# Antibody substitutions against a RelE/ParE family toxin

The target is a bacterial type II toxin-antitoxin system RelE/ParE family toxin: MYQLHIHKDAEKAFKKAPKRIREKAFICLKHFRDNGVKDCPYSIDTLKGKFKKFKYLEAKIGKDYRIVFRINEQDIYIRYAGTHNALGTG

The starting antibody Fv, numbered sequentially along each chain: VH: QVQLVQSGAEVAKPGTSVKLSCKASGYTFTSFAIQWVKQRPGQGLEWIGTIRPRSGNTGYAQKFQGKATLTADKSSKTVYMHLSSLASEDSAVYYCARIDPYIEGLLGYWGQGTSVTVSS VL: DIVMTQSHLSMSTSLGDPVSITCKASQDVIDSVAWYQQKPGQSPRRLIYSASSRDIGVPDRFTGSGAGTDFTFTISSVQAEDLAVYYCQQYADFTITFGGGTKLEIK

Backbone model:
């Protein structure tokens, strides 16, 4: 069981997202809380550059939508969410 | 509601050690790291280190490796900082602070501070 | 490690005037910067996090801006209660560093 921490910027992004994206985000975040990233139904990748240096990961929950987060022990910190271009995650 | 209450002022002789405490209340103690910060009189803030009470895992700034040791007692919801080999430069106010509930590493809730005076 | 530099140790201002305090990171910290206010004899109080977000209960006259390496904290109209030392802090990596502090003084 993991504790999930959602930054206000990510919450705002989820609220602005289309309903189908919000539903996928919910599935992803519920999976994280219950299992961490193991067996996540969405692709989990490392990021490049400064994001990789600071150990950020991304979940790809749509063709263009990403959730950017970090894990420390049993705590998962959701920092950013949005389209690939809006986040600049490259 | 979140409260961090620190132990009282300390006066110590050079070469001795002190153990400071930080008692937490108003939240689930094991859910958040506690950080320690030093401030010498008229000086800025210096990060000492962090402890995660759930695991007992710690991290320290390089300057404080070997000087400070952080421990946690889950039953009393208290974090301790042991300062060894005290010298005049260790005279300072020491703060404990809990991290923000949403952002790792960001300090959110501060204790009142503990003054340590190393007599010369 | 990441060094945070506040180039001004103190700044003088008049009541009602704007003031800006700068902080430079030794490497790109994205937007992982906070600003703290410390009044004499008090614990630090967080005002700004994530470079530009105000904490709950922080007046609108306090703003933050910047990303990457260059960060600015601004008080749009200085009030007497704003006389304090202001610190920036990075939290991008798992270590934490503070700027040296900038003391705000009234002429």
């Amino acid at each position: 069981m993991y504790q999930l921490h959602i930054h206000k910027d990510a919450e705002k992004a989820f609220k602005k997202a289309p309903k189908r994206i919000r539903e996928k985000a919910f599935i992803c975040l519920k999976h994280f809380r219950d299992n961490g990233v193991k067996d996540c139904p969405y692709s989990i990748d490392t990021l490049k550059g400064k994001f990789k240096k600071f150990k950020y990961l991304e979940a790809k929950i749509g063709k263009d939508y990403r959730i950017v987060f970090r894990i420390n022990e049993q705590d998962i910190y959701i920092r950013y969410a949005g389209t690939h271009n809006a986040l600049g995650t490259g | 509601q979140v409260q961090l209450v620190q132990s009282g002022a300390e006066v110590a002789k050079p070469g001795t050690s002190v153990k400071l405490s930080c008692k937490a209340s108003g939240y689930t103690f094991t859910s958040f790291a506690i950080q320690w910060v030093k401030q010498r009189p008229g000086q800025g803030l210096e990060w000492i280190g962090t402890i995660r009470p759930r695991s007992g895992n710690t991290g320290y700034a390089q300057k404080f490796q070997g000087k400070a040791t952080l421990t946690a007692d889950k039953s009393s919801k208290t974090v301790y900082m042991h300062l060894s080999s005290l010298a005049s430069e260790d005279s300072a106010v020491y703060y404990c602070a809990r991290i923000d509930p949403y952002i790792e590493g960001l300090l959110g809730y501060w204790g009142q501070g503990t003054s340590v005076t190393v007599s010369s | 490690d990441i060094v945070m530099t506040q180039s001004h140790l103190s700044m003088s201002t008049s009541l009602g005037d704007p003031v800006s305090i700068t902080c430079k990171a030794s490497q790109d910290v994205i937007d992982s910067v906070a600003w703290y206010q410390q009044k004499p004899g008090q614990s630090p109080r967080r005002l700004i996090y994530s470079a530009s977000s105000r904490d709950i209960g922080v007046p609108d006259r306090f703003t933050g801006s910047g990303a990457g390496t260059d960060f600015t904290f601004t008080i749009s109209s200085v009030q007497a209660e704003d006389l304090a030392v202001y610190y920036c802090q990075q939290y991008a990596d798992f270590t934490i560093t503070f700027g040296g502090g900038t003391k705000l003084e009234i002429k």

All structures and outcomes here are computed predictions, unverified by measurement.

## 1. VH unchanged, VL I30V

Q: Could you tell me whether VL I30V improves affinity?

A: No, predicted affinity drops. Isoleucine rests against target K50, F51 and F54, while the shorter valine misses F54, probably giving up useful hydrophobic contact. The starting design remains the template, meaning the best design so far.

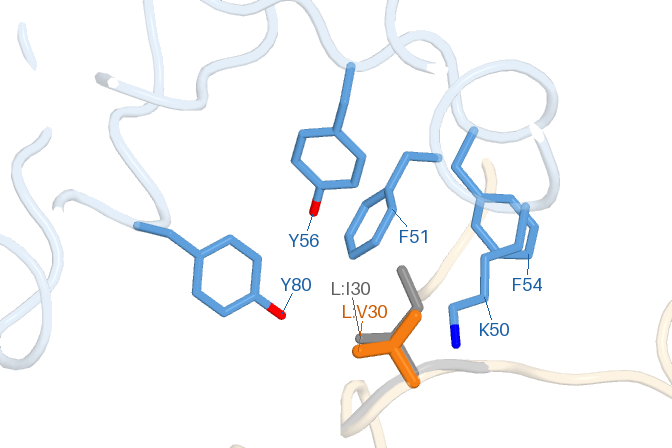
VL I30V near target K50, F51 and F54, with the old side chain gray, the new one orange and target residues blue. Dashes in these pictures mark polar contacts in a single prediction; only those that persist from model to model count as bonds in the text.

## 2. VL S32E

Q: Does VL S32E make this a weaker binder?

A: No, a stronger one is predicted. Serine only grazes target Y56, whereas glutamate lies against it, hydrogen-bonds to it and forms a salt bridge with target R70. These gains apparently outweigh VH E104 losing its own bridge to that arginine. The substitution joins the template.

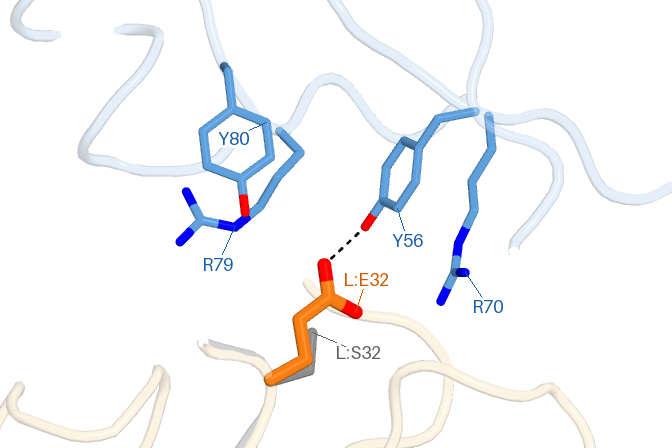
VL S32E with target Y56, R70, R79 and Y80.

## 3. VH P101L

Q: Is the VH P101L variant better, worse or the same as the template?

A: Worse, by prediction. The backbone hydrogen bond to target H5 disappears, and VH I103 trades target H7 for Y77. Proline's rigid ring may help shape CDR-H3, and it stays.

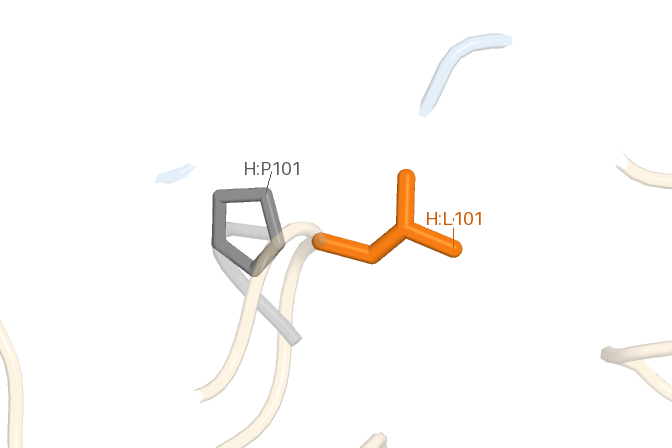
VH P101L, with no target residue close enough to draw.

## 4. VL D31Q

Q: Is binding diminished in the VL D31Q variant?

A: No, modelled binding is enhanced, and the template takes on the glutamine. Aspartate's salt bridge to target R79 and hydrogen bond to target Y80 fade to marginal contacts. VL E32 also loses its links to target Y56 and R70, while VL F94 settles against that arginine. These changes, mostly losses, do not explain the gain.

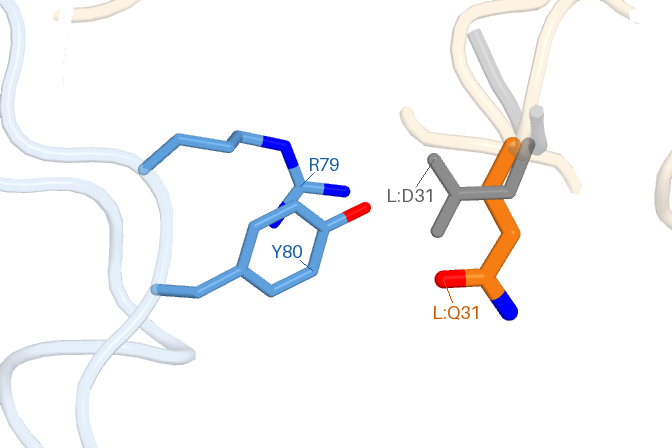
VL D31Q beside target R79 and Y80.

## 5. VH P101L

Q: What does VH P101L do to affinity in the updated template?

A: It lowers predicted affinity, so proline stays. This time the backbone hydrogen bond to target H5 survives, so losing it cannot account for both results. An effect on loop shape remains plausible, though the contacts offer no explanation.

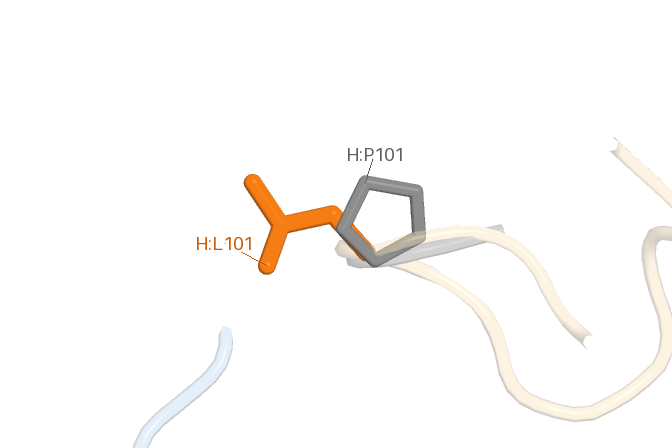
VH P101L, with no target residue within drawing range.

## 6. VL Y49E

Q: Would VL Y49E hurt the binder's grip?

A: No, it is expected to improve it. The framework tyrosine hardly reaches target K8, but glutamate forms a salt bridge with it and a hydrogen bond with target H7. VH Y102 also gains packing against target H5 and H7, and VH I103 against target R79. Both charge pairing and closer packing probably help. The substitution is carried forward.

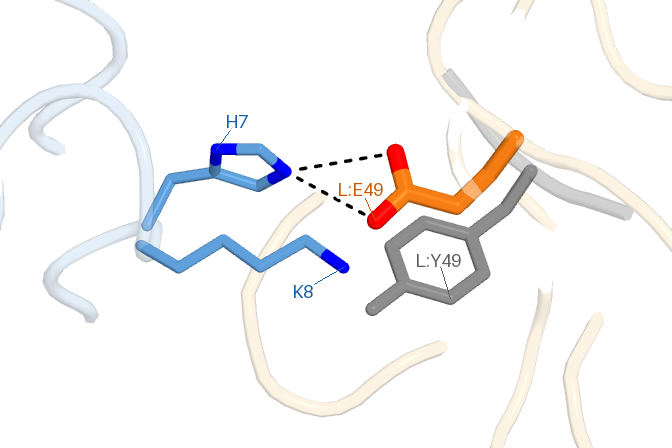
VL Y49E beside target H7 and K8.

## 7. VH E104P

Q: Could you tell me whether VH E104P improves affinity?

A: No, predicted affinity drops sharply, and glutamate stays. Proline keeps this CDR-H3 position against target Y77 but loses the hydrogen bond and packing with target N72. Reaching that asparagine seems to take a longer polar side chain.

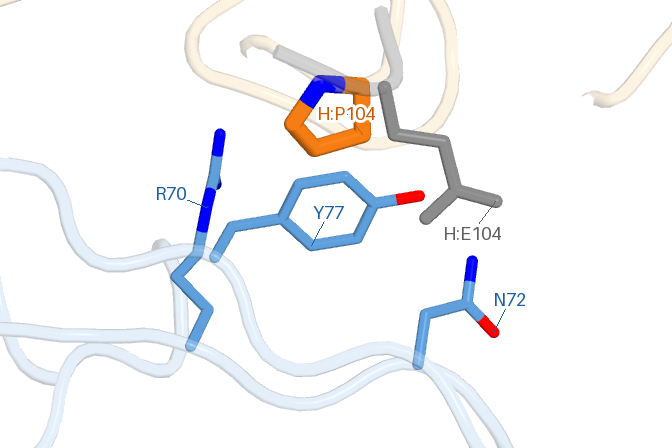
VH E104P with target R70, N72 and Y77.

## 8. VL Y91D

Q: Does VL Y91D make this a weaker binder?

A: Yes, much weaker in the model. The CDR-L3 tyrosine only brushes target R70 and R79, and aspartate brushes R70 alone. However, VH Y102 loses its packing against target H5, and VH I103 against target R79. The ring may support CDR-H3, and it is retained.

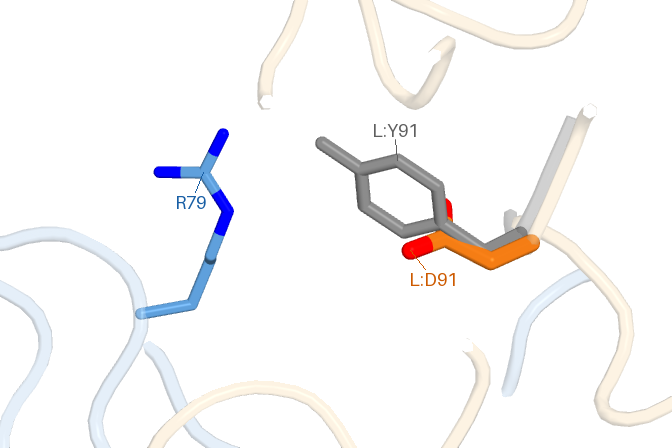
VL Y91D near target R79.

## 9. VL S50Y

Q: Is the VL S50Y variant better, worse or the same as the template?

A: Far worse, by prediction, so serine stays. Its hydrogen bond to target R79 gives way to tyrosine packing against target R79 and Y80 and hydrogen-bonding to the latter. Meanwhile, VL S53 loses its bond to target K8, and VH Y102 its contact with target H5. The bulky ring may displace its neighbors.

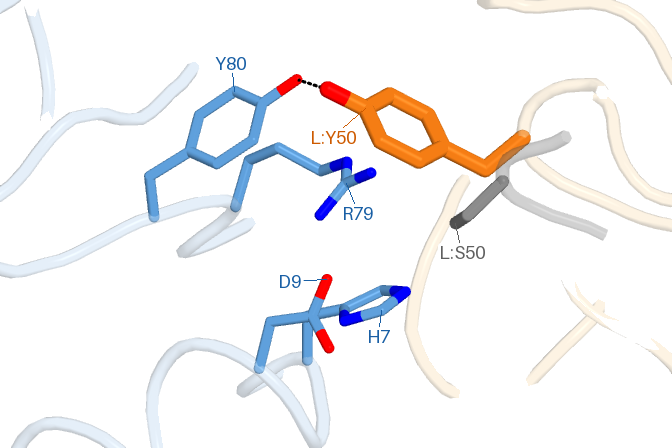
VL S50Y among target H7, D9, R79 and Y80.

## 10. VH S31F

Q: Is binding diminished in the VH S31F variant?

A: No, computed binding is about the same. This CDR-H1 serine skims target Q3 and D75. Phenylalanine packs against the glutamine, but a ring on that polar patch apparently adds little. The template is unchanged.

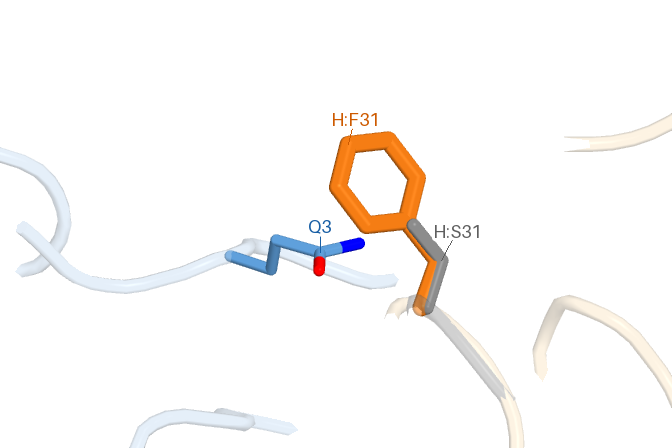
VH S31F beside target Q3.

## 11. VL E32Y

Q: What does VL E32Y do to affinity?

A: It greatly lowers predicted affinity. In the current template, glutamate forms a salt bridge with target R79 and a hydrogen bond with target Y80. Tyrosine keeps the hydrogen bond and lies against target Y56 and Y80, which seemingly cannot replace the charge pair. Glutamate stays.

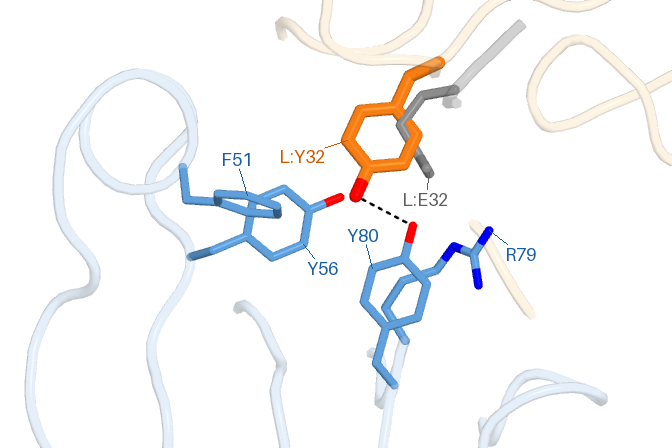
VL E32Y among target F51, Y56, R79 and Y80.

## 12. VL Y91K

Q: Would VL Y91K hurt the binder's grip?

A: Yes, it is expected to weaken binding greatly, so tyrosine stays. The variant gains a backbone hydrogen bond to target R70 but puts a positive charge near target R79, and CDR-H3 loses packing against target H5, H7 and R79. Repulsion may contribute, but since aspartate also fares badly, losing the ring is the likelier shared cause.

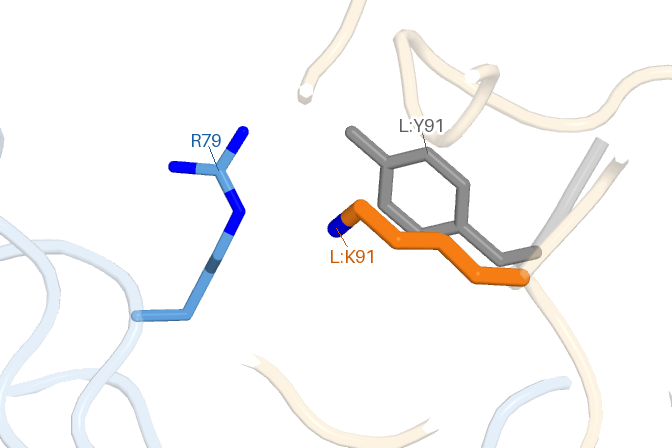
VL Y91K near target R79.

## 13. VL D93S

Q: Could you tell me whether VL D93S improves affinity?

A: No, predicted affinity is roughly steady. Both residues rest against target F54, suggesting that this CDR-L3 contact does not need a charge. The template keeps aspartate.

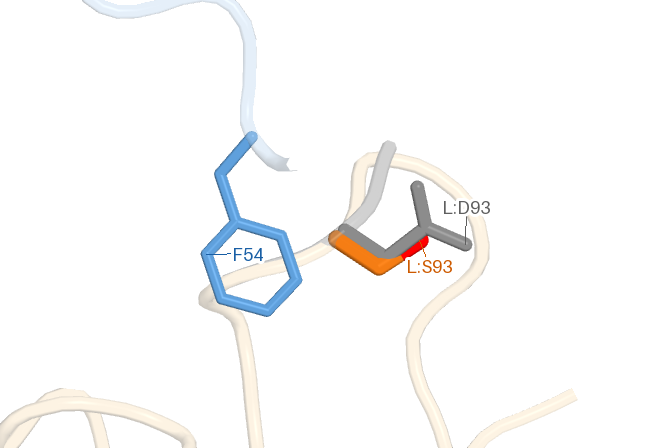
VL D93S beside target F54.

## 14. VL S50E

Q: Does VL S50E make this a weaker binder?

A: Yes, far weaker in the model, although a salt bridge replaces serine's hydrogen bond to target R79. VL E32 loses its bond to target Y80, and CDR-H3 loses packing against target H5 and R79. As with tyrosine, a larger side chain may crowd this CDR-L2 site. Serine stays.

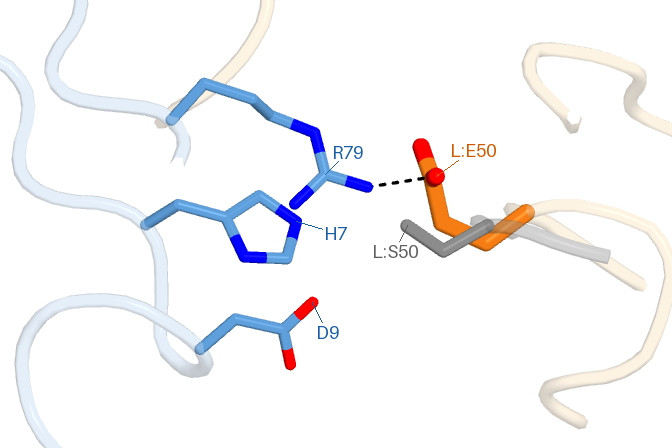
VL S50E with target H7, D9 and R79.

## 15. VL E32I

Q: Is the VL E32I variant better, worse or the same as the template?

A: Much worse, by prediction, and it is set aside. Isoleucine leans on target Y56 but can form neither the salt bridge to target R79 nor the hydrogen bond to target Y80, which probably explains the drop.

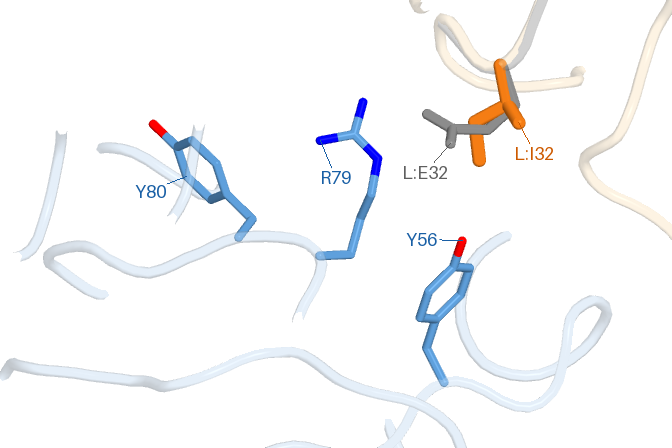
VL E32I with target Y56, R79 and Y80.

## 16. VL E32Q

Q: Is binding diminished in the VL E32Q variant?

A: Yes, modelled binding is greatly diminished, so glutamate stays. Glutamine hydrogen-bonds to target Y56, R79 and Y80, but the salt bridge goes, along with some CDR-H3 packing. Because the two side chains are nearly the same size, this is the clearest sign that the charge matters.

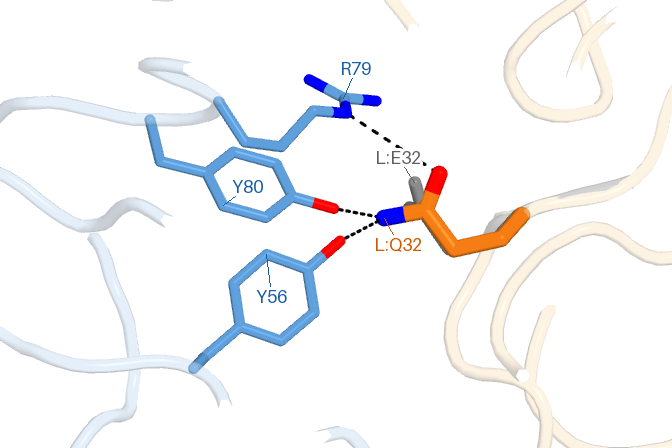
VL E32Q with target Y56, R79 and Y80.

## 17. VH S31G

Q: What does VH S31G do to affinity?

A: It leaves predicted affinity essentially unchanged and is not adopted. Like serine, glycine only skims target Q3 and D75. Together with the phenylalanine result, this suggests a tolerant position.

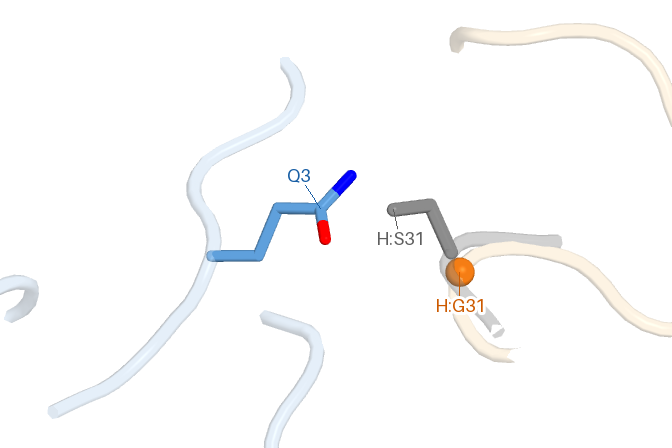
VH S31G beside target Q3.

## 18. VH E104T

Q: Would VH E104T hurt the binder's grip?

A: Yes, it is expected to weaken binding severely, and glutamate stays. Like proline, threonine keeps contact with target Y77 but loses target N72. CDR-H3 packing against target H5 and R79 also suffers. Polarity without reach appears insufficient.

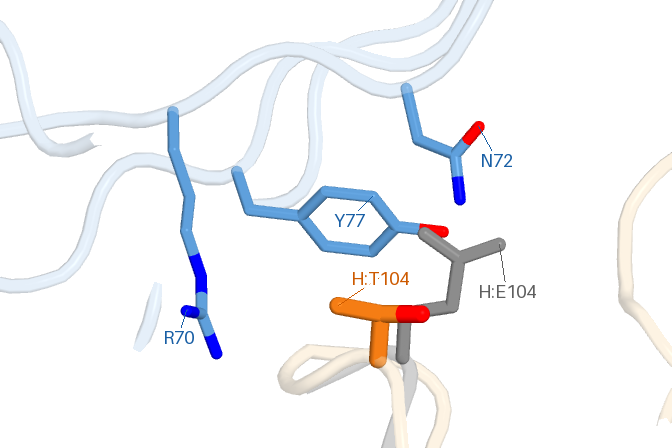
VH E104T with target R70, N72 and Y77.

## The resulting design

The best design carries VL D31Q, S32E and Y49E, and is predicted to bind far better than the start: VH: QVQLVQSGAEVAKPGTSVKLSCKASGYTFTSFAIQWVKQRPGQGLEWIGTIRPRSGNTGYAQKFQGKATLTADKSSKTVYMHLSSLASEDSAVYYCARIDPYIEGLLGYWGQGTSVTVSS VL: DIVMTQSHLSMSTSLGDPVSITCKASQDVIQEVAWYQQKPGQSPRRLIESASSRDIGVPDRFTGSGAGTDFTFTISSVQAEDLAVYYCQQYADFTITFGGGTKLEIK

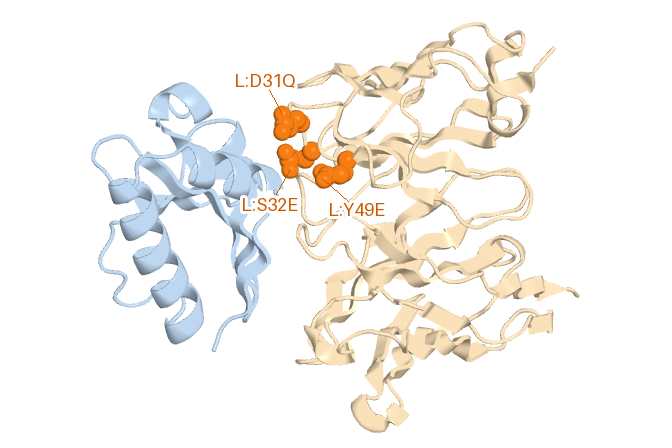
The final complex, with the target pale blue, the binder pale orange and the substituted side chains as orange spheres.

## What this target wants

The predictions favor well-placed acidic side chains: VL E32 against target R79 and Y80, VL E49 against target H7 and K8, and VH E104 reaching target N72. More negative charge is not always better, since glutamine is preferred to aspartate at VL 31, and serine to glutamate at VL 50.

They also favor the hydrophobic reach of VL I30 toward target F54, proline at VH 101 and the aromatic ring of VL Y91. The last two may support CDR-H3 as it packs across target H5, H7 and R79. VH 31 and VL 93 tolerate the substitutions tried.

The predictions argue against removing the charge at VL 32, enlarging VL 50, shortening VL 30 or VH 104, and placing a charged residue at VL 91. A new contact may be a poor trade when it disturbs those around it.